# Designing a minibinder for MraZ

The target is the transcriptional regulator MraZ from Alphaproteobacteria: MAVFLSAFANKVDKKGRVSVPATFRAALDKERSSGVILYPSFKLPCLEGCGDERIEQIVESIDALDAFSEQAENLQTILADSVRLSVDGDGRIMLPEPLAQFAAITDTAMFVGLGRGFQLWEPAAFEDHRRSARDRARESGATLHLVKKDYTGGPEGGRR

The starting binder is: MSVEELFEAAIFAVNRLYNLLWDMADQIDDEEEREELRDRINKLSFKAEQLIMRLKEEAEREAQ

Folding the sequences together gives this model.
């Protein structure tokens, strides 16, 4: 199972190419992904990124849902908005202009690992997002254990 | 330091150097020279990352 960790700031050249972090490339290779898949985030001013394994999971999840449910429609929108980008021989992807514009990415892209996937951000927007998330965690006082509530059966699943 | 800790430290060090080198290239007025150097900086960083990956693979293989 590929895992995307840590954050890296990489520069976007005049042709729109940006290096994929080495550890993210290693994670994509581990799942034998043919490239980087990007789509606009539903909730945040960033791009969501993943490999082939996550897209396959999304397809399988749609098959298990009611075809007209909101959940199925959201997953189908992810597939429709997704763009597969090849990683070139120097480890770079060509960031499509519509996606760069959606995330307001111009000269620097922040790659942020989130486990099963990652995000691409404009750096200032990420800093604002990070600060807001930190403030919410501090105010709630109990958020240090939020991950525990998501494990109601997952850990016994082992490798996936 | 473990192999994993050395690997992560090396990857972050290359990324920091890459960004510093881009910042240095930004000070060059000639666009053609600046873009050539940026491309060389990207290729240098990629080669360093590939070497770090190879070193990690060798260390893991010998630990088996």
């Amino acid at each position: 199972m590929a895992v995307f960790l840590s954050a890296f700031a990489n520069k976007v050249d005049k042709k729109g190419r940006v290096s994929v972090p080495a550890t993210f490339r290693a994670a994509l290779d581990k799942e034998r992904s043919s490239g980087v898949i990007l789509y606009p985030s539903f909730k945040l001013p960033c791009l969501e990124g993943c490999g082939d394994e996550r897209i396959e999971q999304i397809v399988e999840s749609i098959d298990a849902l009611d075809a007209f449910s909101e959940q199925a429609e959201n997953l189908q929108t992810i597939l429709a908005d997704s763009v597969r980008l090849s990683v070139d021989g120097d480890g770079r992807i060509m960031l499509p202009e519509p996606l760069a514009q959606f995330a307001a990415i111009t000269d620097t892209a922040m790659f942020v690992g989130l486990g099963r996937g990652f995000q691409l951000w404009e750096p200032a927007a990420f800093e604002d997002h990070r600060r807001s998330a930190r403030d919410r965690a501090r105010e709630s006082g109990a958020t240090l254990h939020l991950v525990k509530k998501d494990y109601t059966g997952g850990p016994e699943g082992g490798r996936r | 330091m473990s192999v994993e800790e050395l690997f992560e430290a090396a990857i972050f060090a290359v990324n920091r150097l890459y960004n510093l080198l881009w910042d240095m290239a930004d000070q060059i007025d000639d666009e053609e020279e600046r873009e050539e150097l940026r491309d060389r900086i990207n290729k240098l960083s990629f080669k360093a990352e590939q070497l770090i990956m190879r070193l990690k693979e060798e260390a893991e293989r010998e630990a088996q």

All structures and binding outcomes here are computed by a model, not measured.

## Contacts along both helices

Problem: How does a candidate with binder replacements Ile11Tyr, Phe12Tyr, Asn15Leu and Glu31Trp compare with its parent sequence, the starting binder?

Solution: It comes out far behind in the prediction, with no reliable placement on the target. Ile11, Phe12 and Asn15 originally gather around target Phe8, while Glu31 touches target Lys14. Crowding near Phe8, or losing Asn15's hydrogen bond to target Asn10, could be responsible.

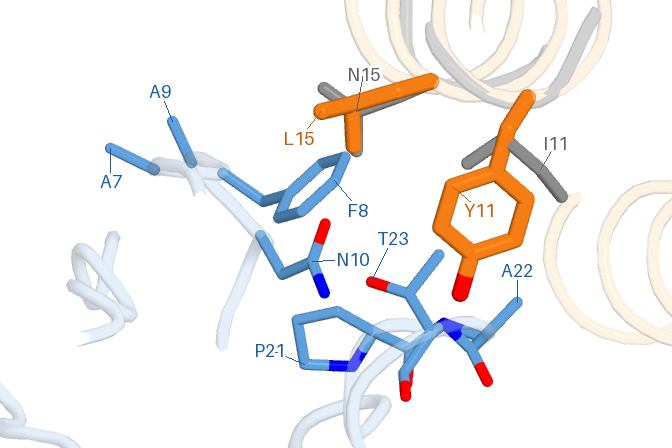
Ile11Tyr and Asn15Leu overlaid on the parent pose near target Phe8 and Asn10, with old side chains gray, new ones orange and target residues blue. In every panel, a dashed line is a polar contact in that particular model; a bond that most other predictions lack is treated as absent in the text.

Problem: What does Asn42Trp do in the second helix?

Solution: Predicted affinity is lower. Asn42 touches target Arg92, and tryptophan also reaches target Asp13 and Arg17. However, binder Tyr18 and Glu31 lose contacts, suggesting that the bulky ring shifts the fit.

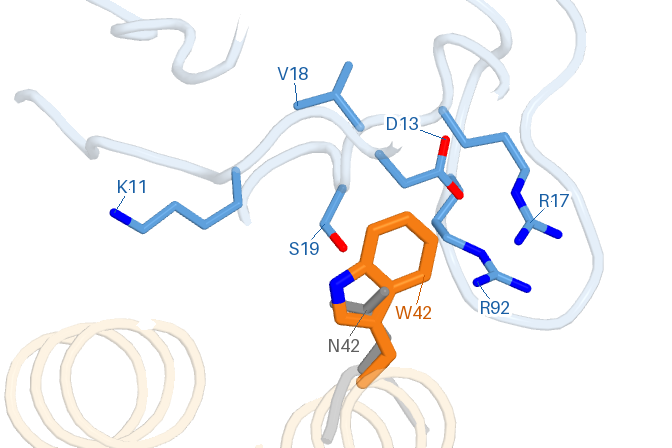
Asn42Trp beside target Asp13, Arg17 and Arg92.

Problem: How do Phe12Leu, Asn19Gln, Glu31Gly and Lys43Arg fare together?

Solution: Predicted affinity is much lower, and the model finds no dependable pose. Asn19 originally hydrogen-bonds to the backbone of target Ala9, and Lys43 forms a salt bridge with target Asp90. Longer side chains might upset either pairing, but no replacement is isolated.

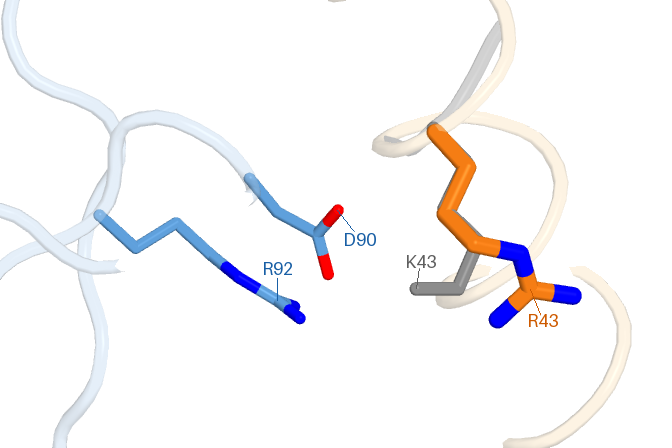
Lys43Arg beside target Asp90 and Arg92.

## The surface around target Arg25

Problem: What follows from Phe46His in the second helix?

Solution: The candidate comes out behind in the prediction. Phenylalanine lies against target Arg25 and the Gly89–Asp90–Gly91 loop. Histidine hydrogen-bonds to Arg25 and the loop's backbone but covers less of the patch, so broad ring contact seems to matter more.

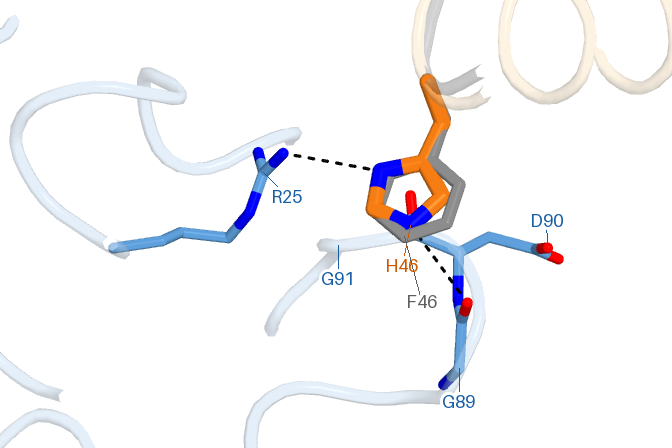
Phe46His between target Arg25 and the Gly89–Gly91 loop.

Problem: What about Glu49Val, a turn further along?

Solution: It falls far behind in the prediction, without a reliable pose. Glu49 rests on target Ala22 and forms a salt bridge with target Arg25. Valine is short and uncharged, so the missing bridge is a likely cause.

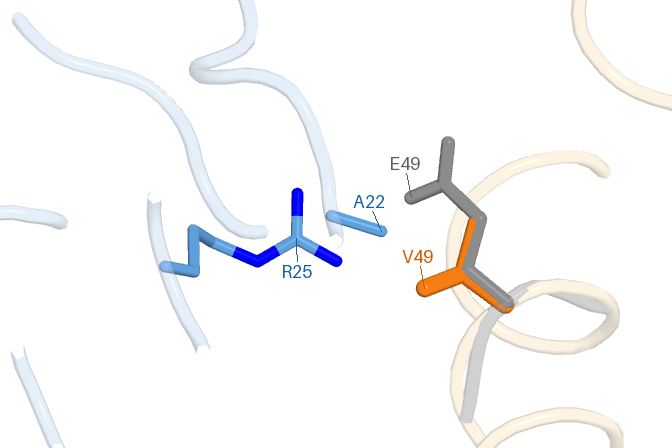
Glu49Val overlaid on the parent pose near target Ala22 and Arg25.

## Around target residues 8 to 19

Problem: How does Tyr18Gly affect the first helix's fit?

Solution: Predicted affinity is higher, and this candidate becomes the parent sequence. Tyrosine touches target Asn10 and Lys11 and hydrogen-bonds to the latter's backbone, whereas glycine makes no lasting contact. The contacts do not explain the gain, though removing the ring might let neighbors settle better.

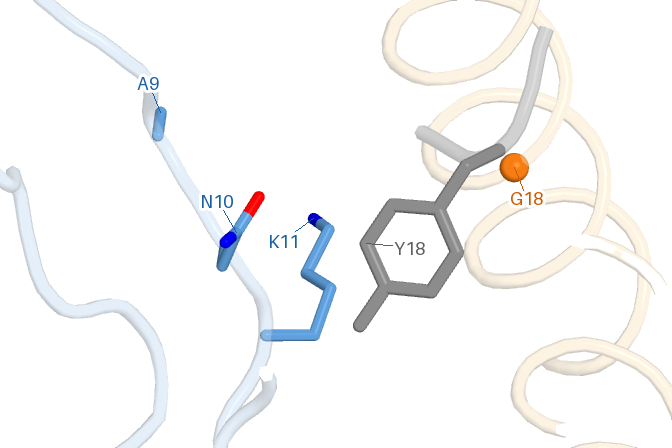
Tyr18Gly near target Ala9, Asn10 and Lys11.

Problem: What happens with Glu35Asp, Arg38His, Asn42Phe and Phe46Tyr, all in the second helix?

Solution: The candidate comes out ahead in the prediction, and all four replacements join the parent sequence. Where Glu35 only touches target Lys14, Asp35 adds a salt bridge. Phe42 extends the contact with target Arg92 to Asp13, Arg17 and Val18, plausibly because a flat ring lies well against arginine and nonpolar atoms. Tyr46 keeps phenylalanine's partners, and neither residue at 38 steadily touches the target. The credit cannot be divided here.

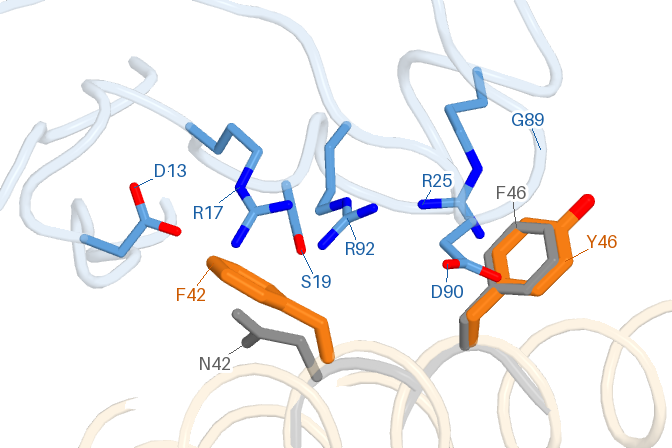
Asn42Phe and Phe46Tyr among target Asp13, Arg17, Arg25, Asp90 and Arg92.

Problem: Does Phe12His, in the first helix, make a difference?

Solution: Predicted affinity is about the same, so the parent sequence stays. Both rings rest on target Phe8, a contact that seems to tolerate some polarity.

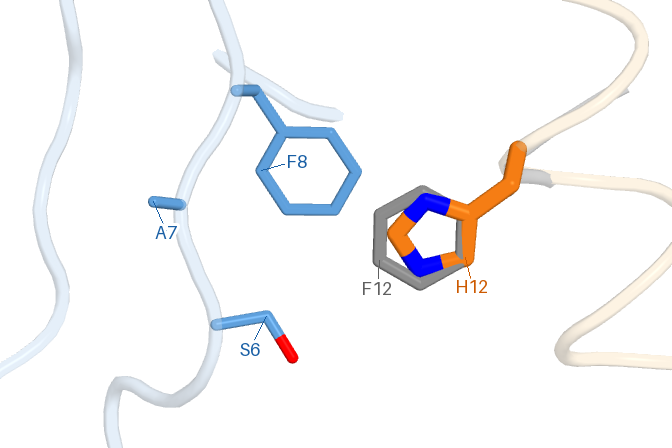
Phe12His beside target Phe8.

Problem: Where do Asp23Gly, Asp35Glu, Phe42Lys and Glu49Phe leave the binder?

Solution: They leave it far behind in the prediction, with its placement uncertain. Asp23 and Glu49 can no longer form salt bridges with target Lys11 and Arg25, and Lys42 would bring positive charge near target Arg17 and Arg92. Any of these could contribute.

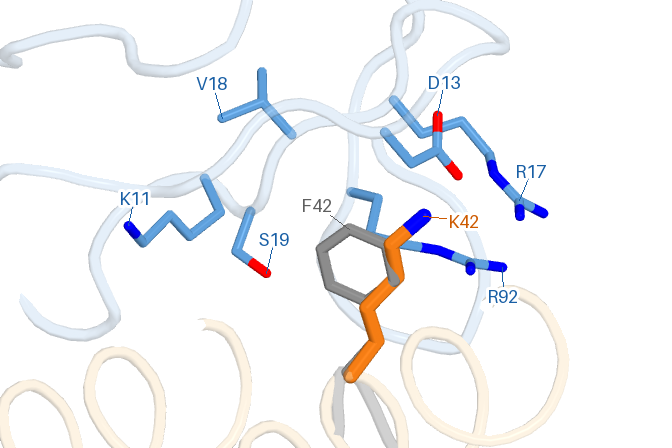
Phe42Lys overlaid on the parent pose near target Arg17 and Arg92.

## The target's Ala22–Ala26 helix and nearby residues

Problem: What is the effect of Gln50Thr, late in the second helix?

Solution: The prediction is essentially level, and the replacement is not kept. Glutamine only grazes target Arg25, so little seems lost when threonine makes no lasting contact. Binder Met53 also gains contact with target Thr23.

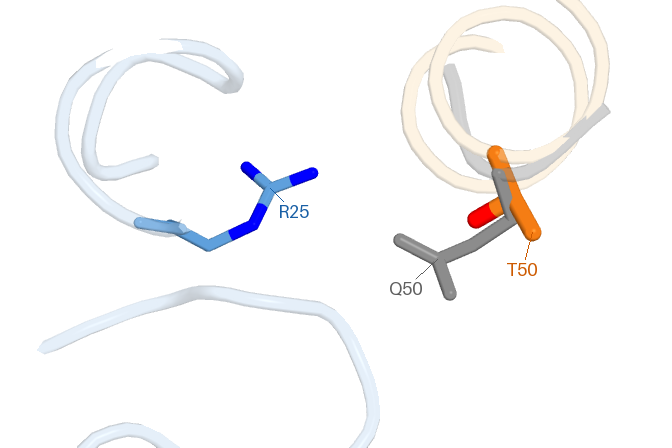
Gln50Thr near target Arg25.

Problem: And Glu8Tyr, early in the first helix?

Solution: Predicted affinity hardly changes, and the parent sequence stands. Glutamate has no steady partner and tyrosine merely brushes target Ser6 and Thr23, suggesting a peripheral position.

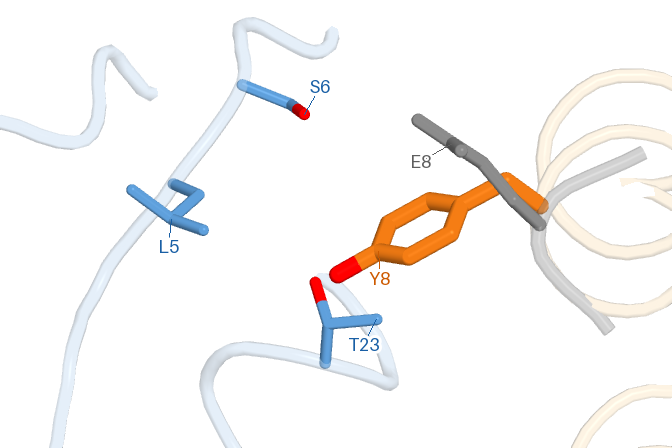
Glu8Tyr near target Ser6 and Thr23.

Problem: How does a candidate combining Ile11Met, Phe12His, Gln50Asn and Met53Phe do?

Solution: Its predicted affinity is lower. Positions 11 and 12 still touch target Phe8, with Met11 also reaching target Ala22. Phe53 keeps methionine's partners, target Ala22 and Ala26, while Asn50 loses a faint touch on target Arg25. These contacts leave the decline unexplained, though Phe12His alone is neutral, which points toward the others.

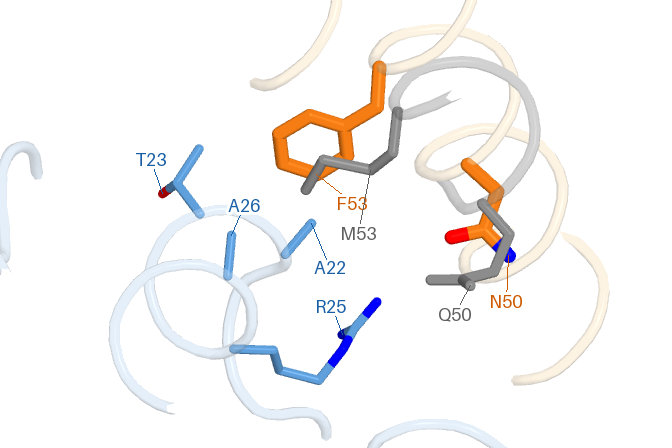
Met53Phe and Gln50Asn near target Ala22, Arg25 and Ala26.

## The target's lysines and arginines

Problem: What results from Asn19Gly, Asp35Glu, Tyr46Phe and Met53Leu?

Solution: The candidate comes out behind in the prediction. Gly19 loses the hydrogen bond to target Ala9, and Leu53 only skims target Ala22 and Ala26. Glu35 keeps the salt bridge to target Lys14, and Phe46 keeps tyrosine's partners. The weakened contacts at 19 and 53 are plausible causes, neither tested alone.

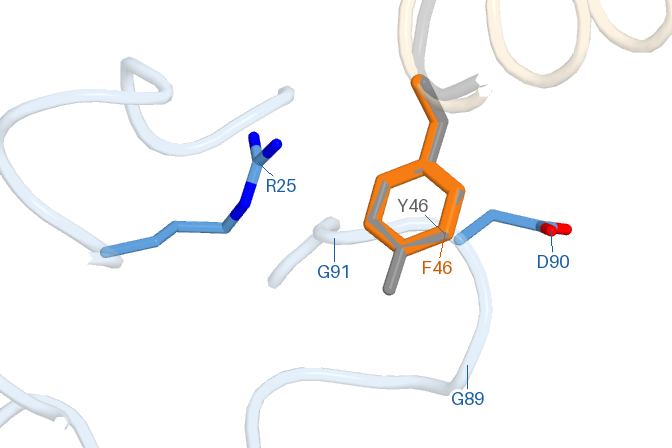
Tyr46Phe beside target Arg25 and the Gly89–Gly91 loop.

Problem: How do Phe12Lys, Asp23Glu, Glu31Arg and Phe42Leu perform?

Solution: Predicted affinity is far lower. Glu23 preserves the salt bridge to target Lys11, but Arg31 turns the one with target Lys14 into a meeting of like charges. Lys12 leaves target Phe8, and Leu42 retains only target Arg92. Repulsion and reduced packing probably combine.

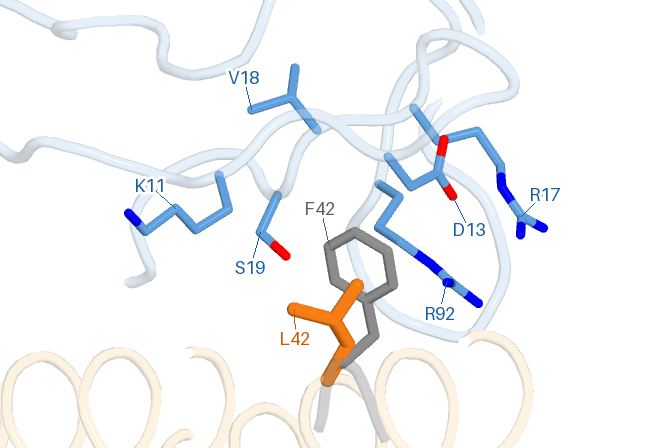
Phe42Leu near target Asp13, Arg17, Val18 and Arg92.

Problem: What does Glu49Ala do on its own?

Solution: It puts the candidate far behind in the prediction. The salt bridge to target Arg25 disappears, contact with target Ala22 fades, and binder Phe42 slips away from target Arg17 and Val18. Together with the valine result, this suggests that Glu49 anchors the helix.

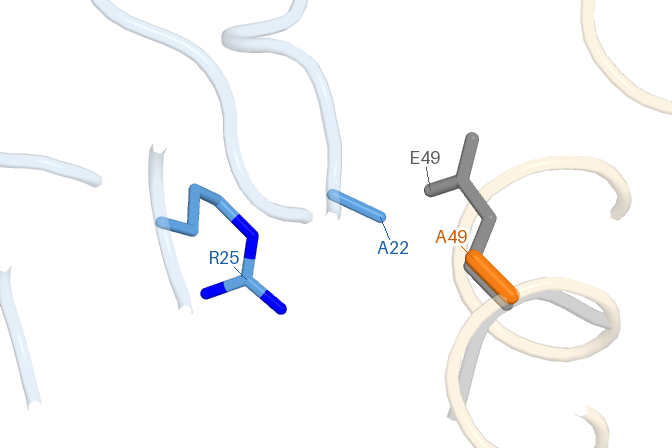
Glu49Ala near target Ala22 and Arg25.

Problem: What is the outcome of Tyr46Arg?

Solution: Predicted affinity is much lower. Arginine hydrogen-bonds to the backbone of target Gly89, but replaces ring packing on target Arg25 with a nearby positive charge. Binder Phe42 also loses contacts. Repulsion likely compounds the loss of coverage seen with histidine.

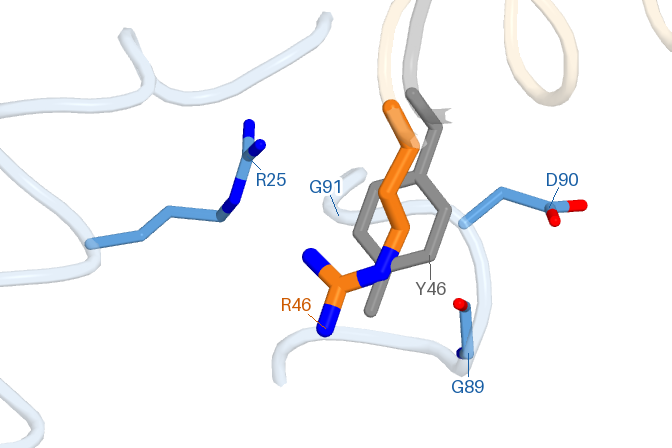
Tyr46Arg beside target Arg25, Gly89 and Asp90.

Problem: How does Phe42Tyr, which adds a hydroxyl, compare?

Solution: This candidate comes out behind in the prediction. Tyrosine hydrogen-bonds to the backbone of target Lys11 and Arg17, but loses phenylalanine's packing on Arg17 and Val18. Binder Tyr46 also leaves target Gly89. Accommodating the hydroxyl may displace the ring.

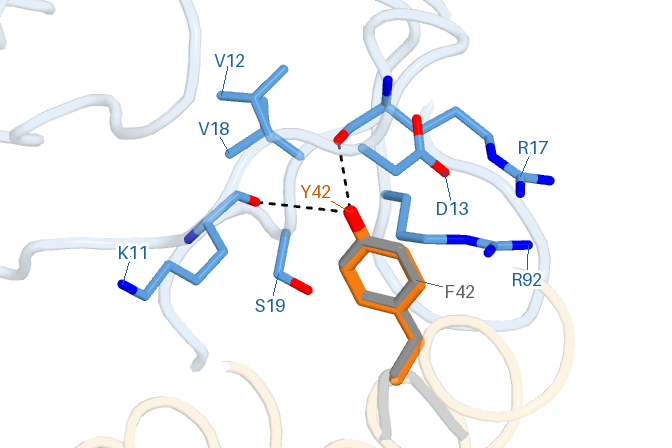
Phe42Tyr among target Lys11, Arg17, Val18 and Arg92.

Problem: What comes of Asn15Thr, Asp23Lys, Asp35Gln and Glu49Gln?

Solution: Predicted affinity is far lower, and no trustworthy pose emerges. The acids that pair with target Lys11, Lys14 and Arg25 are gone, and Lys23 may repel Lys11. Threonine may also miss Asn15's hydrogen bond to target Asn10. Their separate effects are unknown.

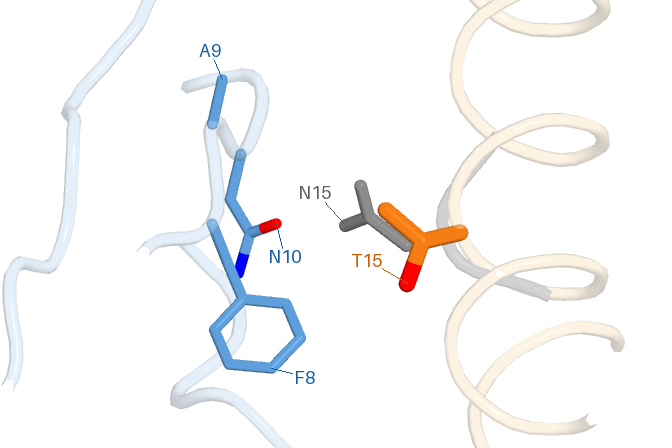
Asn15Thr overlaid on the parent pose near target Phe8 and Asn10.

## What MraZ wants from a binder

The best design carries Tyr18Gly, Glu35Asp, Arg38His, Asn42Phe and Phe46Tyr, and comes out far ahead of the start in the prediction: MSVEELFEAAIFAVNRLGNLLWDMADQIDDEEERDELHDRIFKLSYKAEQLIMRLKEEAEREAQ

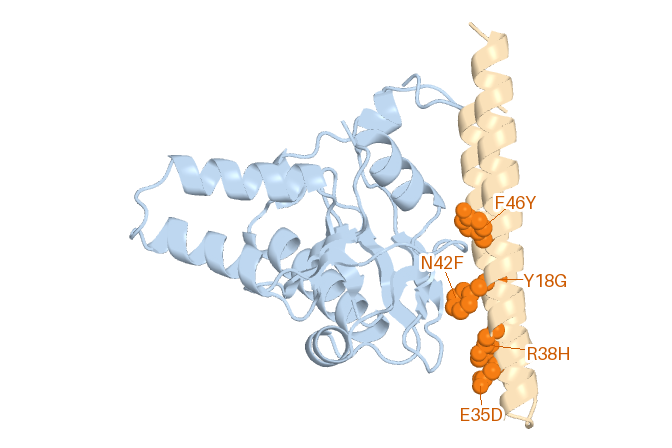
The final complex, with the target pale blue, the binder pale orange and side chains that differ from the start as orange spheres.

The predictions favor acids facing the target's positive charges. The evidence is strongest for binder Glu49, opposite target Arg25. The modelled interface also pairs binder Asp23 with target Lys11, Glu31 and Asp35 with target Lys14, and Asp39 with target Arg17 and Arg92.

They also favor aromatic rings on the second helix: phenylalanine at 42, against target Arg17, Val18 and Arg92, and tyrosine or perhaps phenylalanine at 46, between target Arg25 and the Gly89–Gly91 loop. Beyond these, binder Met53 covers target Ala22 and Ala26.

On the first helix, glycine is preferred to tyrosine at 18. The best design keeps Ile11 and Phe12 against target Phe8, Trp22 along target Lys11–Asp13, and Asn15 and Asn19 as hydrogen-bonding partners, though their individual contributions remain uncertain. Positions 8, 12 and 50 each tolerate the replacement tried there alone.

The predictions argue against removing the acid at 49, placing positive side chains beside the target's lysines and arginines, and trading ring packing at 42 or 46 for extra hydrogen bonds.